# Minibinder mutants against a prophage protein

The surface that the binder covered on this target, a prophage protein, had two parts: a short helical stretch rich in nonpolar side chains, and neighbouring strands and loops with more polar and charged groups. The binder was a helical miniprotein of 85 residues.

Target sequence: MKRNLTTVYLKRTDPNNTQDEEGNDQVNYLAPIALEMNVQSASGAVNATIYGSKLSSMKSCKYQGDELKEGRDENSGVCVYVDKDSDPDYKIKSIQPYSTHINVMLERNDDIGS

Starting binder sequence: SIMDNLMKIFIVIENFPDKDSPPTKEIGRLLIALHKNPTVENAKKLLAAIEKAAADPDITKDQKLSYDWMARKARMILAELEAQQ

This is the structural model for those sequences.
Amino acid sequence: MKRNLTTVYLKRTDPNNTQDEEGNDQVNYLAPIALEMNVQSASGAVNATIYGSKLSSMKSCKYQGDELKEGRDENSGVCVYVDKDSDPDYKIKSIQPYSTHINVMLERNDDIGS
Amino acid sequence: SIMDNLMKIFIVIENFPDKDSPPTKEIGRLLIALHKNPTVENAKKLLAAIEKAAADPDITKDQKLSYDWMARKARMILAELEAQQ
Repeated sequence: MKRNLTTVYLKRTDPNNTQDEEGNDQVNYLAPIALEMNVQSASGAVNATIYGSKLSSMKSCKYQGDELKEGRDENSGVCVYVDKDSDPDYKIKSIQPYSTHINVMLERNDDIGS
Repeated sequence: SIMDNLMKIFIVIENFPDKDSPPTKEIGRLLIALHKNPTVENAKKLLAAIEKAAADPDITKDQKLSYDWMARKARMILAELEAQQ
């Protein structure tokens, strides 16, 4: 769990600040929070059977800390490969608590199905 | 959604330390079956298999947490399918 830690930046959405300075709709994010995660590509025969083309857009992470909570933090943004001040490149898809850590699944923010 | 909750269960199965065990392989088989034919009956079979695995007195605490989490997702799938009947 401690090996291969990557610093990622959690960016929660601001529900009270939904516009840019010109009044256009925009997702705005709260200040980034640094988290240390083990970040790995999601893979496996069962996933490939069901989600084949989507599997490359997923990261399987382990997090040993107190910042994330199931039921609260799903769909928050995470900057994994972009600067902390950029729009997040990933979002939290699932949070699964375990006794000593949580598993966090991230999905790449691209407009695959729009 | 049904697909989101299926994905969540698949990810747990793929990260299981003993993913080749008979209970875990049965859950995987039933997940694939439910994906191919999303019916109330197939969702009930999946949920029953997860609950049976969770009831084994010899599983670890983390295995129990995983099975219970998967059961919650399977119940969400079942509820959505029942609403579509």

All structures and binding effects described here were predicted, and none was measured. Each mutant was compared with the parent, meaning the best design up to that point.

## 1. V12Y

V12Y, in helix 1 of the binder, was computed to be unfavorable. It replaced a small branched side chain with a large aromatic one. Neither the starting design nor the mutant could be placed reliably on the target, so no contacts were available to explain the difference. The starting design remained the parent.

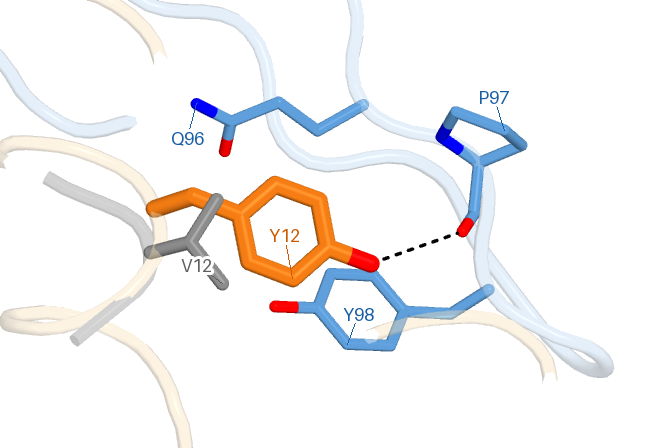
Binder mutation V12Y, with the old side chain in gray, the new one in orange, and target residues Q96, P97 and Y98 in blue. Each close-up shows one of several predicted models, with close polar atoms joined by dashes; the text goes by what most predictions agree on, which may be fewer bonds.

## 2. D62Y

In helix 4, D62Y was also computed to be unfavorable and was not kept. Tyrosine removed a negative charge and added bulk, but the binding mode was uncertain both before and after, which left the cause open.

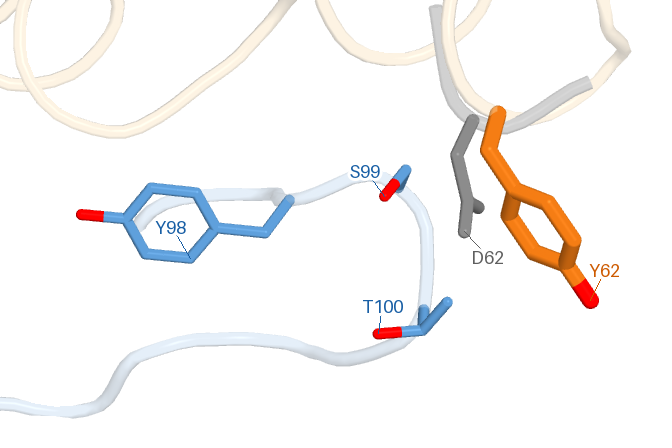
D62Y near target Y98, S99 and T100, with the old binder superimposed on the new pose.

## 3. D62V

The prediction for D62V was unfavorable too. This time the aspartate gave way to a compact nonpolar side chain. The binder still had no well-defined position on the target from which to read an explanation, and the parent was unchanged.

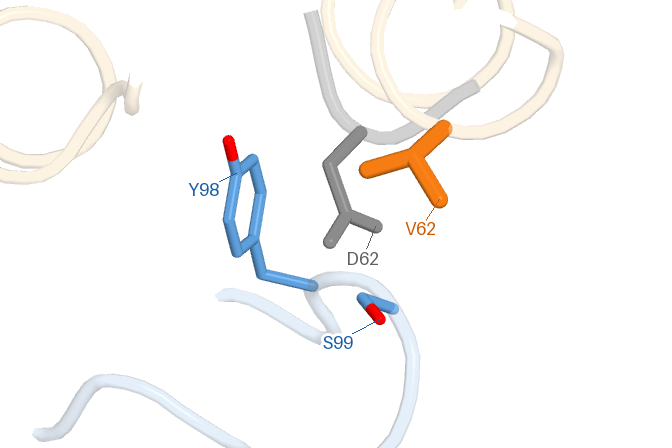
D62V beside target Y98 and S99.

## 4. F10A

F10A, in helix 1, was computed to be strongly favorable. With phenylalanine the binder had lacked a reliable placement, whereas with alanine it took up a defined one, in which A10 rested against target I50.

The likely reason was steric. A methyl group could let helix 1 lie close to the target's helical stretch, where a phenyl ring would have held the surfaces apart. The F10A mutant became the parent.

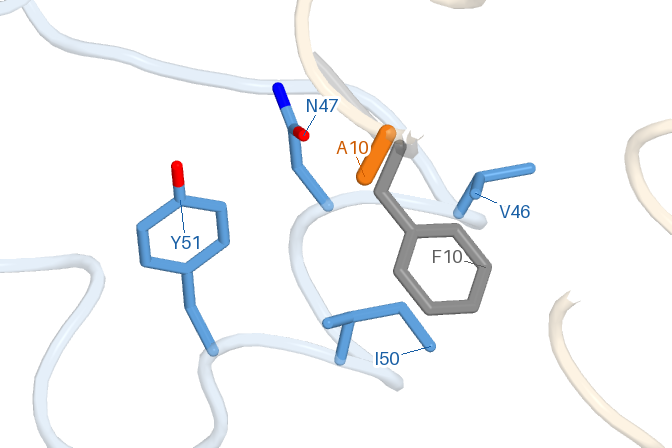
F10A with target V46, N47, I50 and Y51.

## 5. G28L

G28L, in helix 2, came out as unfavorable in the calculation. The parent's glycine had only grazed target V46, and leucine packed against it. Elsewhere, binder L65 gained a contact with target S99, while binder V12 lost its contact with target Q96. These distant changes suggested that the added bulk shifted the binder instead of filling an empty space. Glycine was retained.

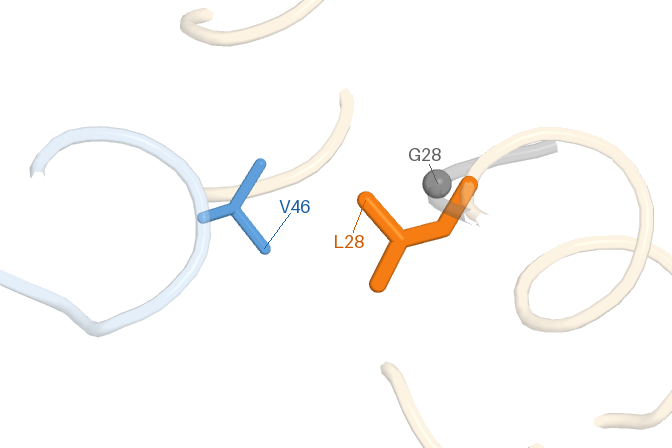
G28L next to target V46.

## 6. M7E

The helix 1 mutation M7E was computed to be roughly neutral. Methionine had packed against target Y51 and hydrogen-bonded to it through the binder backbone. Glutamate preserved both interactions, touched target I50 as well, and formed salt bridges with target K54 and K93. Meanwhile, binder S66 lost its hydrogen bond to target Q96.

An acid suited the nearby lysines, but the lost bond and the cost of stripping water from charged groups may have cancelled the gain. The parent kept M7.

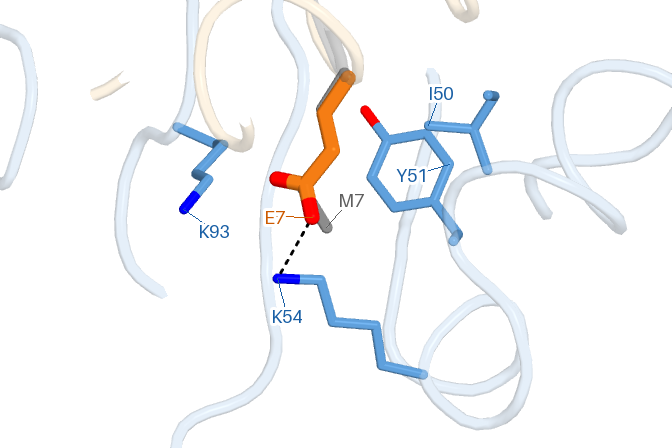
M7E among target I50, Y51, K54 and K93.

## 7. I32M

I32M, in helix 2, made little difference to predicted binding. Isoleucine had leaned on target T49, and the longer methionine reached target V46 in addition. The extra nonpolar contact may have been offset by the cost of ordering a more flexible side chain. The mutation was not carried forward.

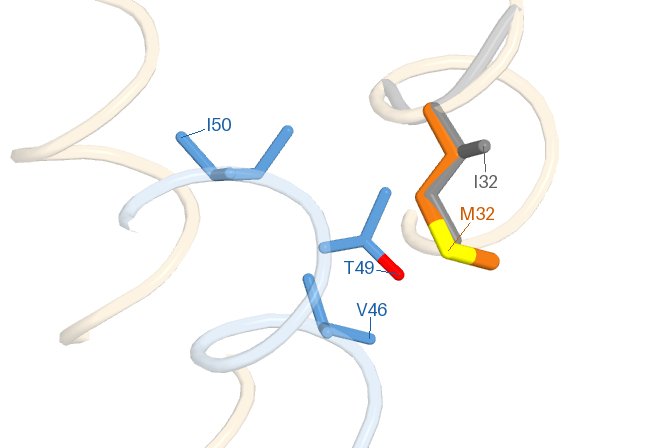
I32M facing target V46, T49 and I50.

## 8. N15D

For N15D, in helix 1, the computed effect was close to neutral. Asparagine had lain against target N103. The similarly sized aspartate hydrogen-bonded to that residue and formed a salt bridge with target K62, while binder W69 lost its packing against target E70. As with M7E, a new charge pair brought no clear net benefit, and the parent stayed the same.

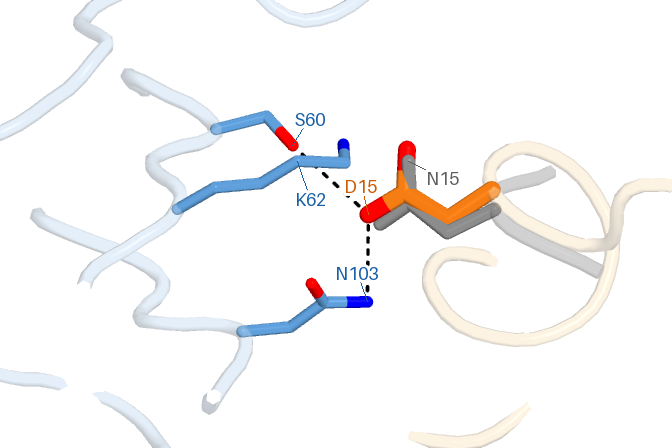
N15D with target S60, K62 and N103.

## 9. K73M

K73M, in helix 4, was computed to be neither favorable nor unfavorable. Lysine had formed a salt bridge with target E70, and methionine found no lasting contact with the target. Binder R72 paired with E70 instead, which plausibly made up for the loss.

In addition, binder M7 came against target K54 and the backbone of binder I11 hydrogen-bonded to target N47, while the bond from binder S66 to target Q96 disappeared. K73 was retained.

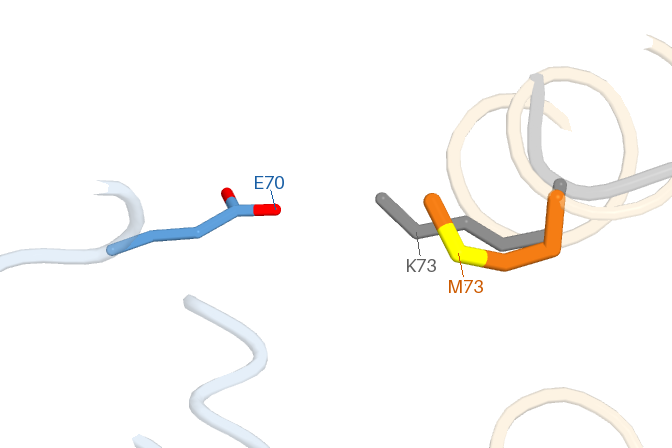
K73M and target E70.

## 10. D62T

D62T was computed to be strongly unfavorable. In the parent, this helix 4 aspartate packed against target Y98 and hydrogen-bonded to both the backbone and the side chain of target S99. With threonine, the binder could no longer be positioned with confidence.

The carboxylate probably anchored helix 4 to this target loop in a way that a short, uncharged, branched side chain could not. The parent kept D62.

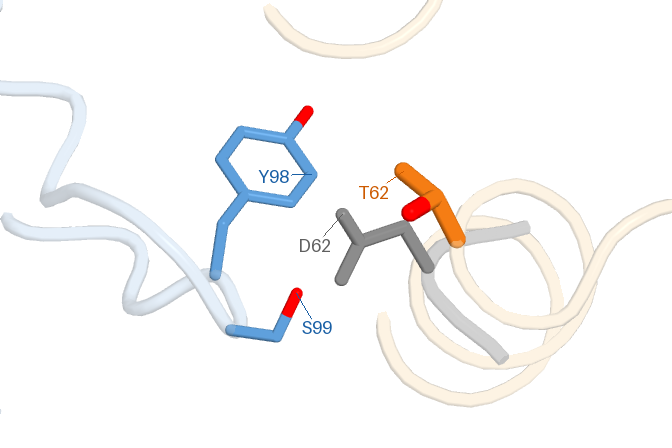
D62T at target loop residues Y98 and S99.

## 11. E14L

The calculation rated E14L, in helix 1, as unfavorable. Glutamate had nestled against target G44, V46 and N47 and hydrogen-bonded to the backbone of target A45, V46 and N47. These residues began a helix, where free backbone NH groups make good partners for a carboxylate.

Leucine touched target A42, S43 and N47 but could not cap the helix, which probably accounted for the loss. Binder K61 gained a contact with target S99, and the salt bridge from binder K73 to target E70 broke. E14 stayed.

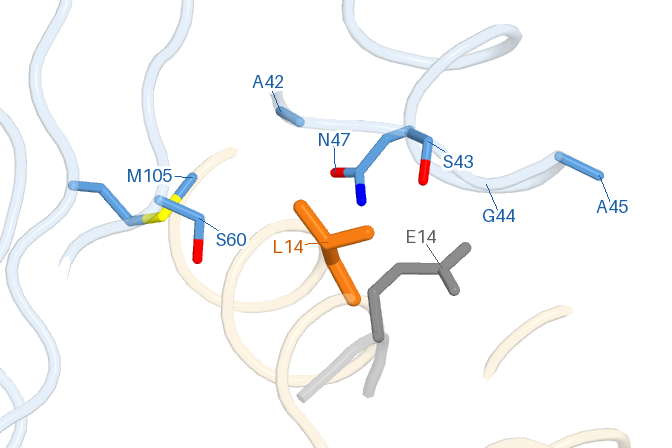
E14L with target A42, S43, G44, A45, N47, S60 and M105.

## 12. L31F

L31F, in helix 2, was predicted to be unfavorable and was dropped. Leucine had packed against target I50, and phenylalanine covered both I50 and V46. Binder K61 moved onto target S99, while binder S66 lost its hydrogen bond to target Q96. As with G28L, extra bulk facing the target's helical stretch may have disturbed the fit elsewhere.

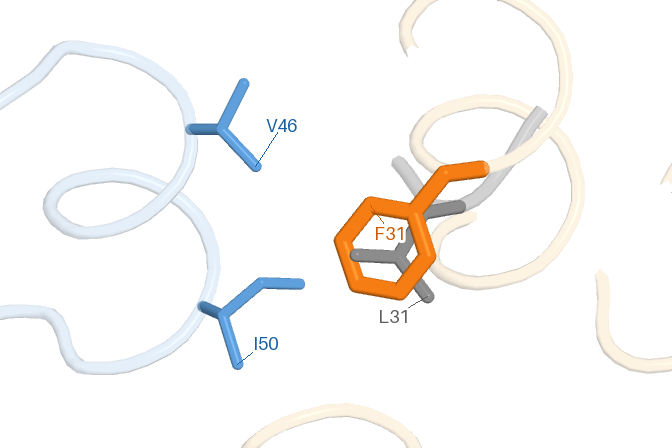
L31F opposite target V46 and I50.

## 13. M7I

An unfavorable effect was computed for M7I. Isoleucine still packed against target Y51, but the hydrogen bond from the binder backbone to that tyrosine was gone. Binder I13 also parted from target V46, and binder S66 lost its bond to target Q96 while gaining packing against target Y98.

Methionine and glutamate had both supported the backbone bond, so branching close to the backbone was a plausible cause. The parent again kept M7.

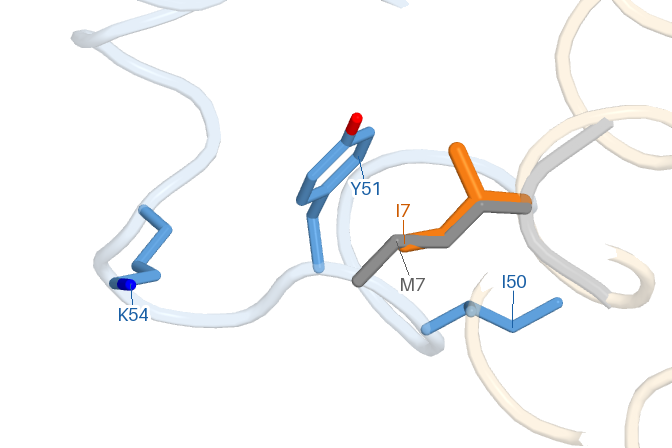
M7I with target I50, Y51 and K54.

## 14. A10V

A10V was computed to be unfavorable by a large margin. Alanine had sat against target I50, and with valine the binder lost its defined placement. Valine is only two methyl groups larger, yet it behaved like the original phenylalanine in this respect. The position therefore seemed to have room only for a very small side chain, and A10 was retained.

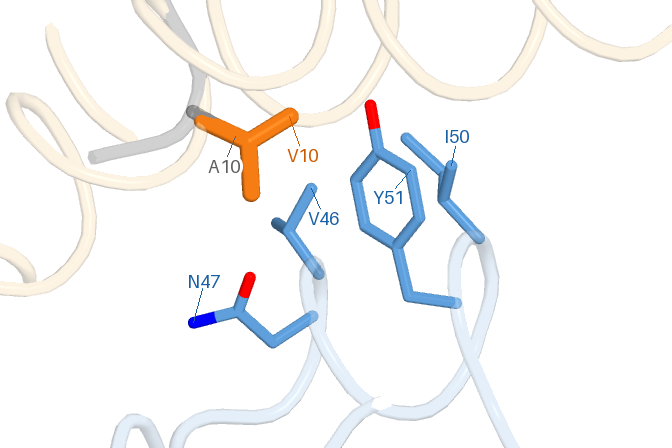
A10V with target V46, N47, I50 and Y51.

## 15. D62W

D62W gave an unfavorable prediction and was not adopted. Tryptophan lay against target Y98 and S99 but lacked the aspartate's hydrogen bonds to S99, and binder S66 lost a hydrogen bond to target Y98. A larger contact surface apparently could not replace the polar anchor. The contacts did not establish why tryptophan was less damaging than threonine.

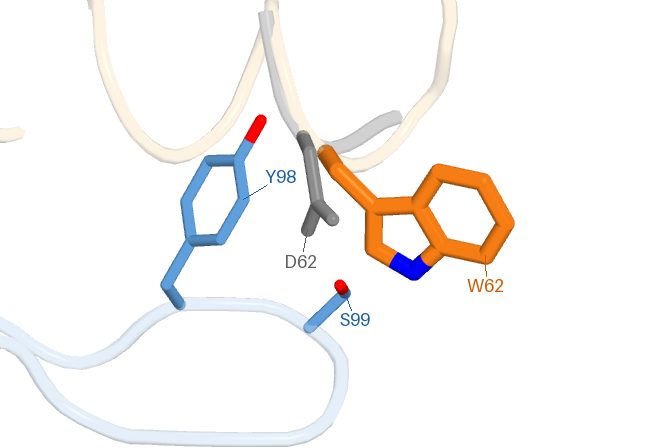
D62W beside target Y98 and S99.

## 16. H35F

In helix 2, H35F was computed to be about neutral. Histidine had contacted target I50, and phenylalanine extended to target T49 as well. Binder K61 gained a contact with target S99, whereas binder I13 left target V46 and binder S66 lost its bond to target Q96. Either ring seemed to be accommodated, and the parent kept histidine.

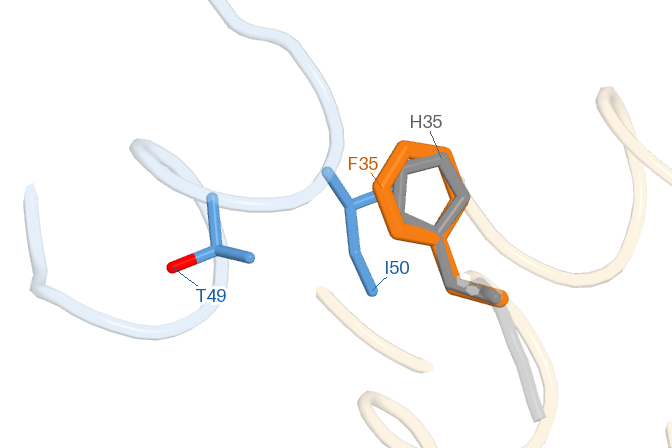
H35F near target T49 and I50.

## 17. I11M

I11M, in helix 1, was computed to be highly favorable. Isoleucine had packed against target Y51 and M105. Methionine held on to both and also reached target A42 and N47, and its backbone hydrogen-bonded to N47. Its longer, unbranched chain probably fitted better into the space between the target's helical stretch and strands.

Elsewhere, binder K61 met target S99, binder W69 shifted its packing from target E70 to S94, and binder I13 lost contact with target V46. F10A+I11M became the parent.

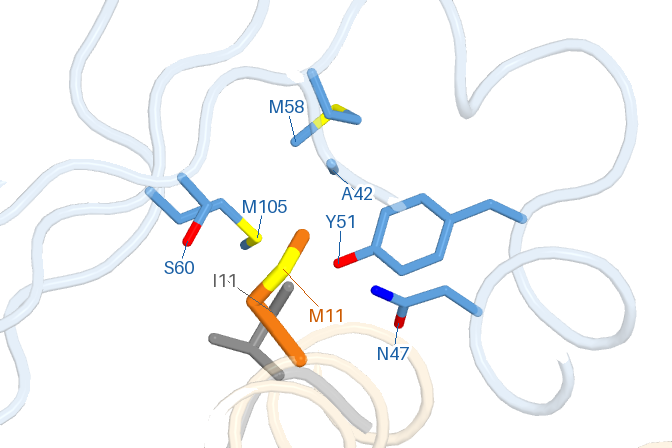
I11M among target A42, N47, Y51, M58, S60 and M105.

## 18. V12A

At the next position in helix 1, V12A was computed to be favorable. Valine had pressed against target Q96, which alanine only brushed. Other contacts formed as this one faded: binder I13 returned to target V46, binder P17 met target Y98, and binder W69 hydrogen-bonded to the backbone of target I95.

Trimming the side chain may have let the surrounding surfaces settle together. That reading agreed with the unfavorable prediction for the bulky V12Y, although that mutant had a different parent. V12A was carried forward.

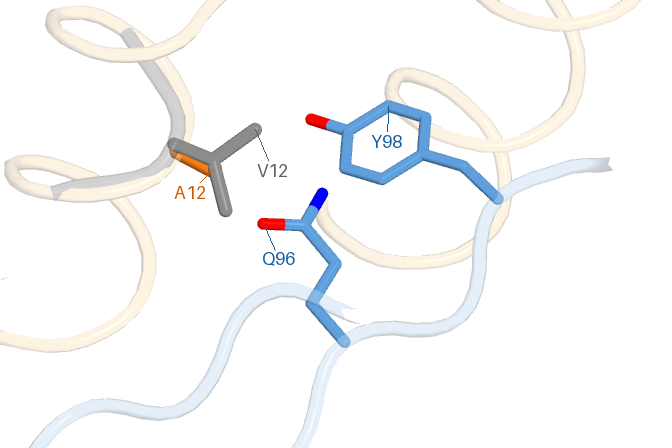
V12A with target Q96 and Y98.

## The final design

The best design overall was F10A+I11M+V12A, whose predicted binding was far more favorable than that of the starting design. Its interface was modelled with confidence.

Final binder sequence: SIMDNLMKIAMAIENFPDKDSPPTKEIGRLLIALHKNPTVENAKKLLAAIEKAAADPDITKDQKLSYDWMARKARMILAELEAQQ

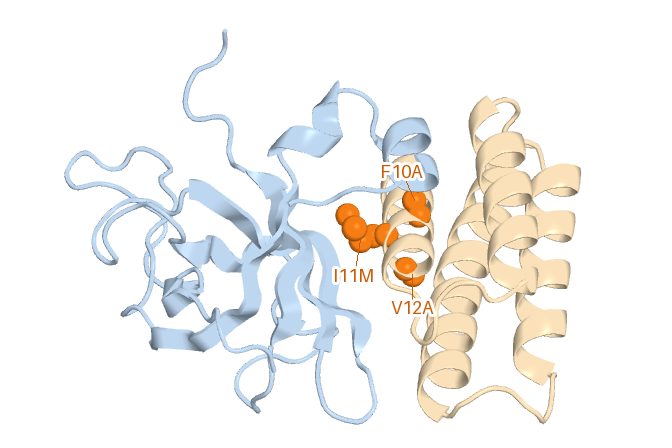
The whole final complex, with the target in pale blue, the binder in pale orange, and the side chains of F10A+I11M+V12A as orange spheres.

## What this target wanted from a binder

The predictions favored a closely seated helix 1, with alanine at binder position 10 against target I50, alanine at position 12 near target Q96, and between them a long, flexible methionine reaching target A42, N47, Y51 and M105. At binder position 7, the unbranched methionine and glutamate both suited target Y51.

They also favored acidic side chains where the target offered backbone hydrogen bonds: binder E14 at the start of the target helix, and binder D62 at the loop carrying target Y98 and S99. In the final model, binder L65, S66 and W69 extended the helix 4 contact along target residues 94 to 99, and binder L31, I32 and H35 covered target T49 and I50. Of these, L65, S66 and W69 were never mutated, so their individual contributions were unknown.

The changes to avoid, according to the predictions, were anything larger than alanine at binder position 10, added bulk at positions 12, 28 and 31, branching near the backbone at position 7, and removal of the carboxylate at position 14 or 62. New salt bridges from positions 7 and 15, wider packing from positions 32 and 35, and loss of the charge at position 73 all left computed binding about the same. Additional contacts were thus a poor guide on their own, and matching each side chain to the space and hydrogen-bond partners available appeared to matter more.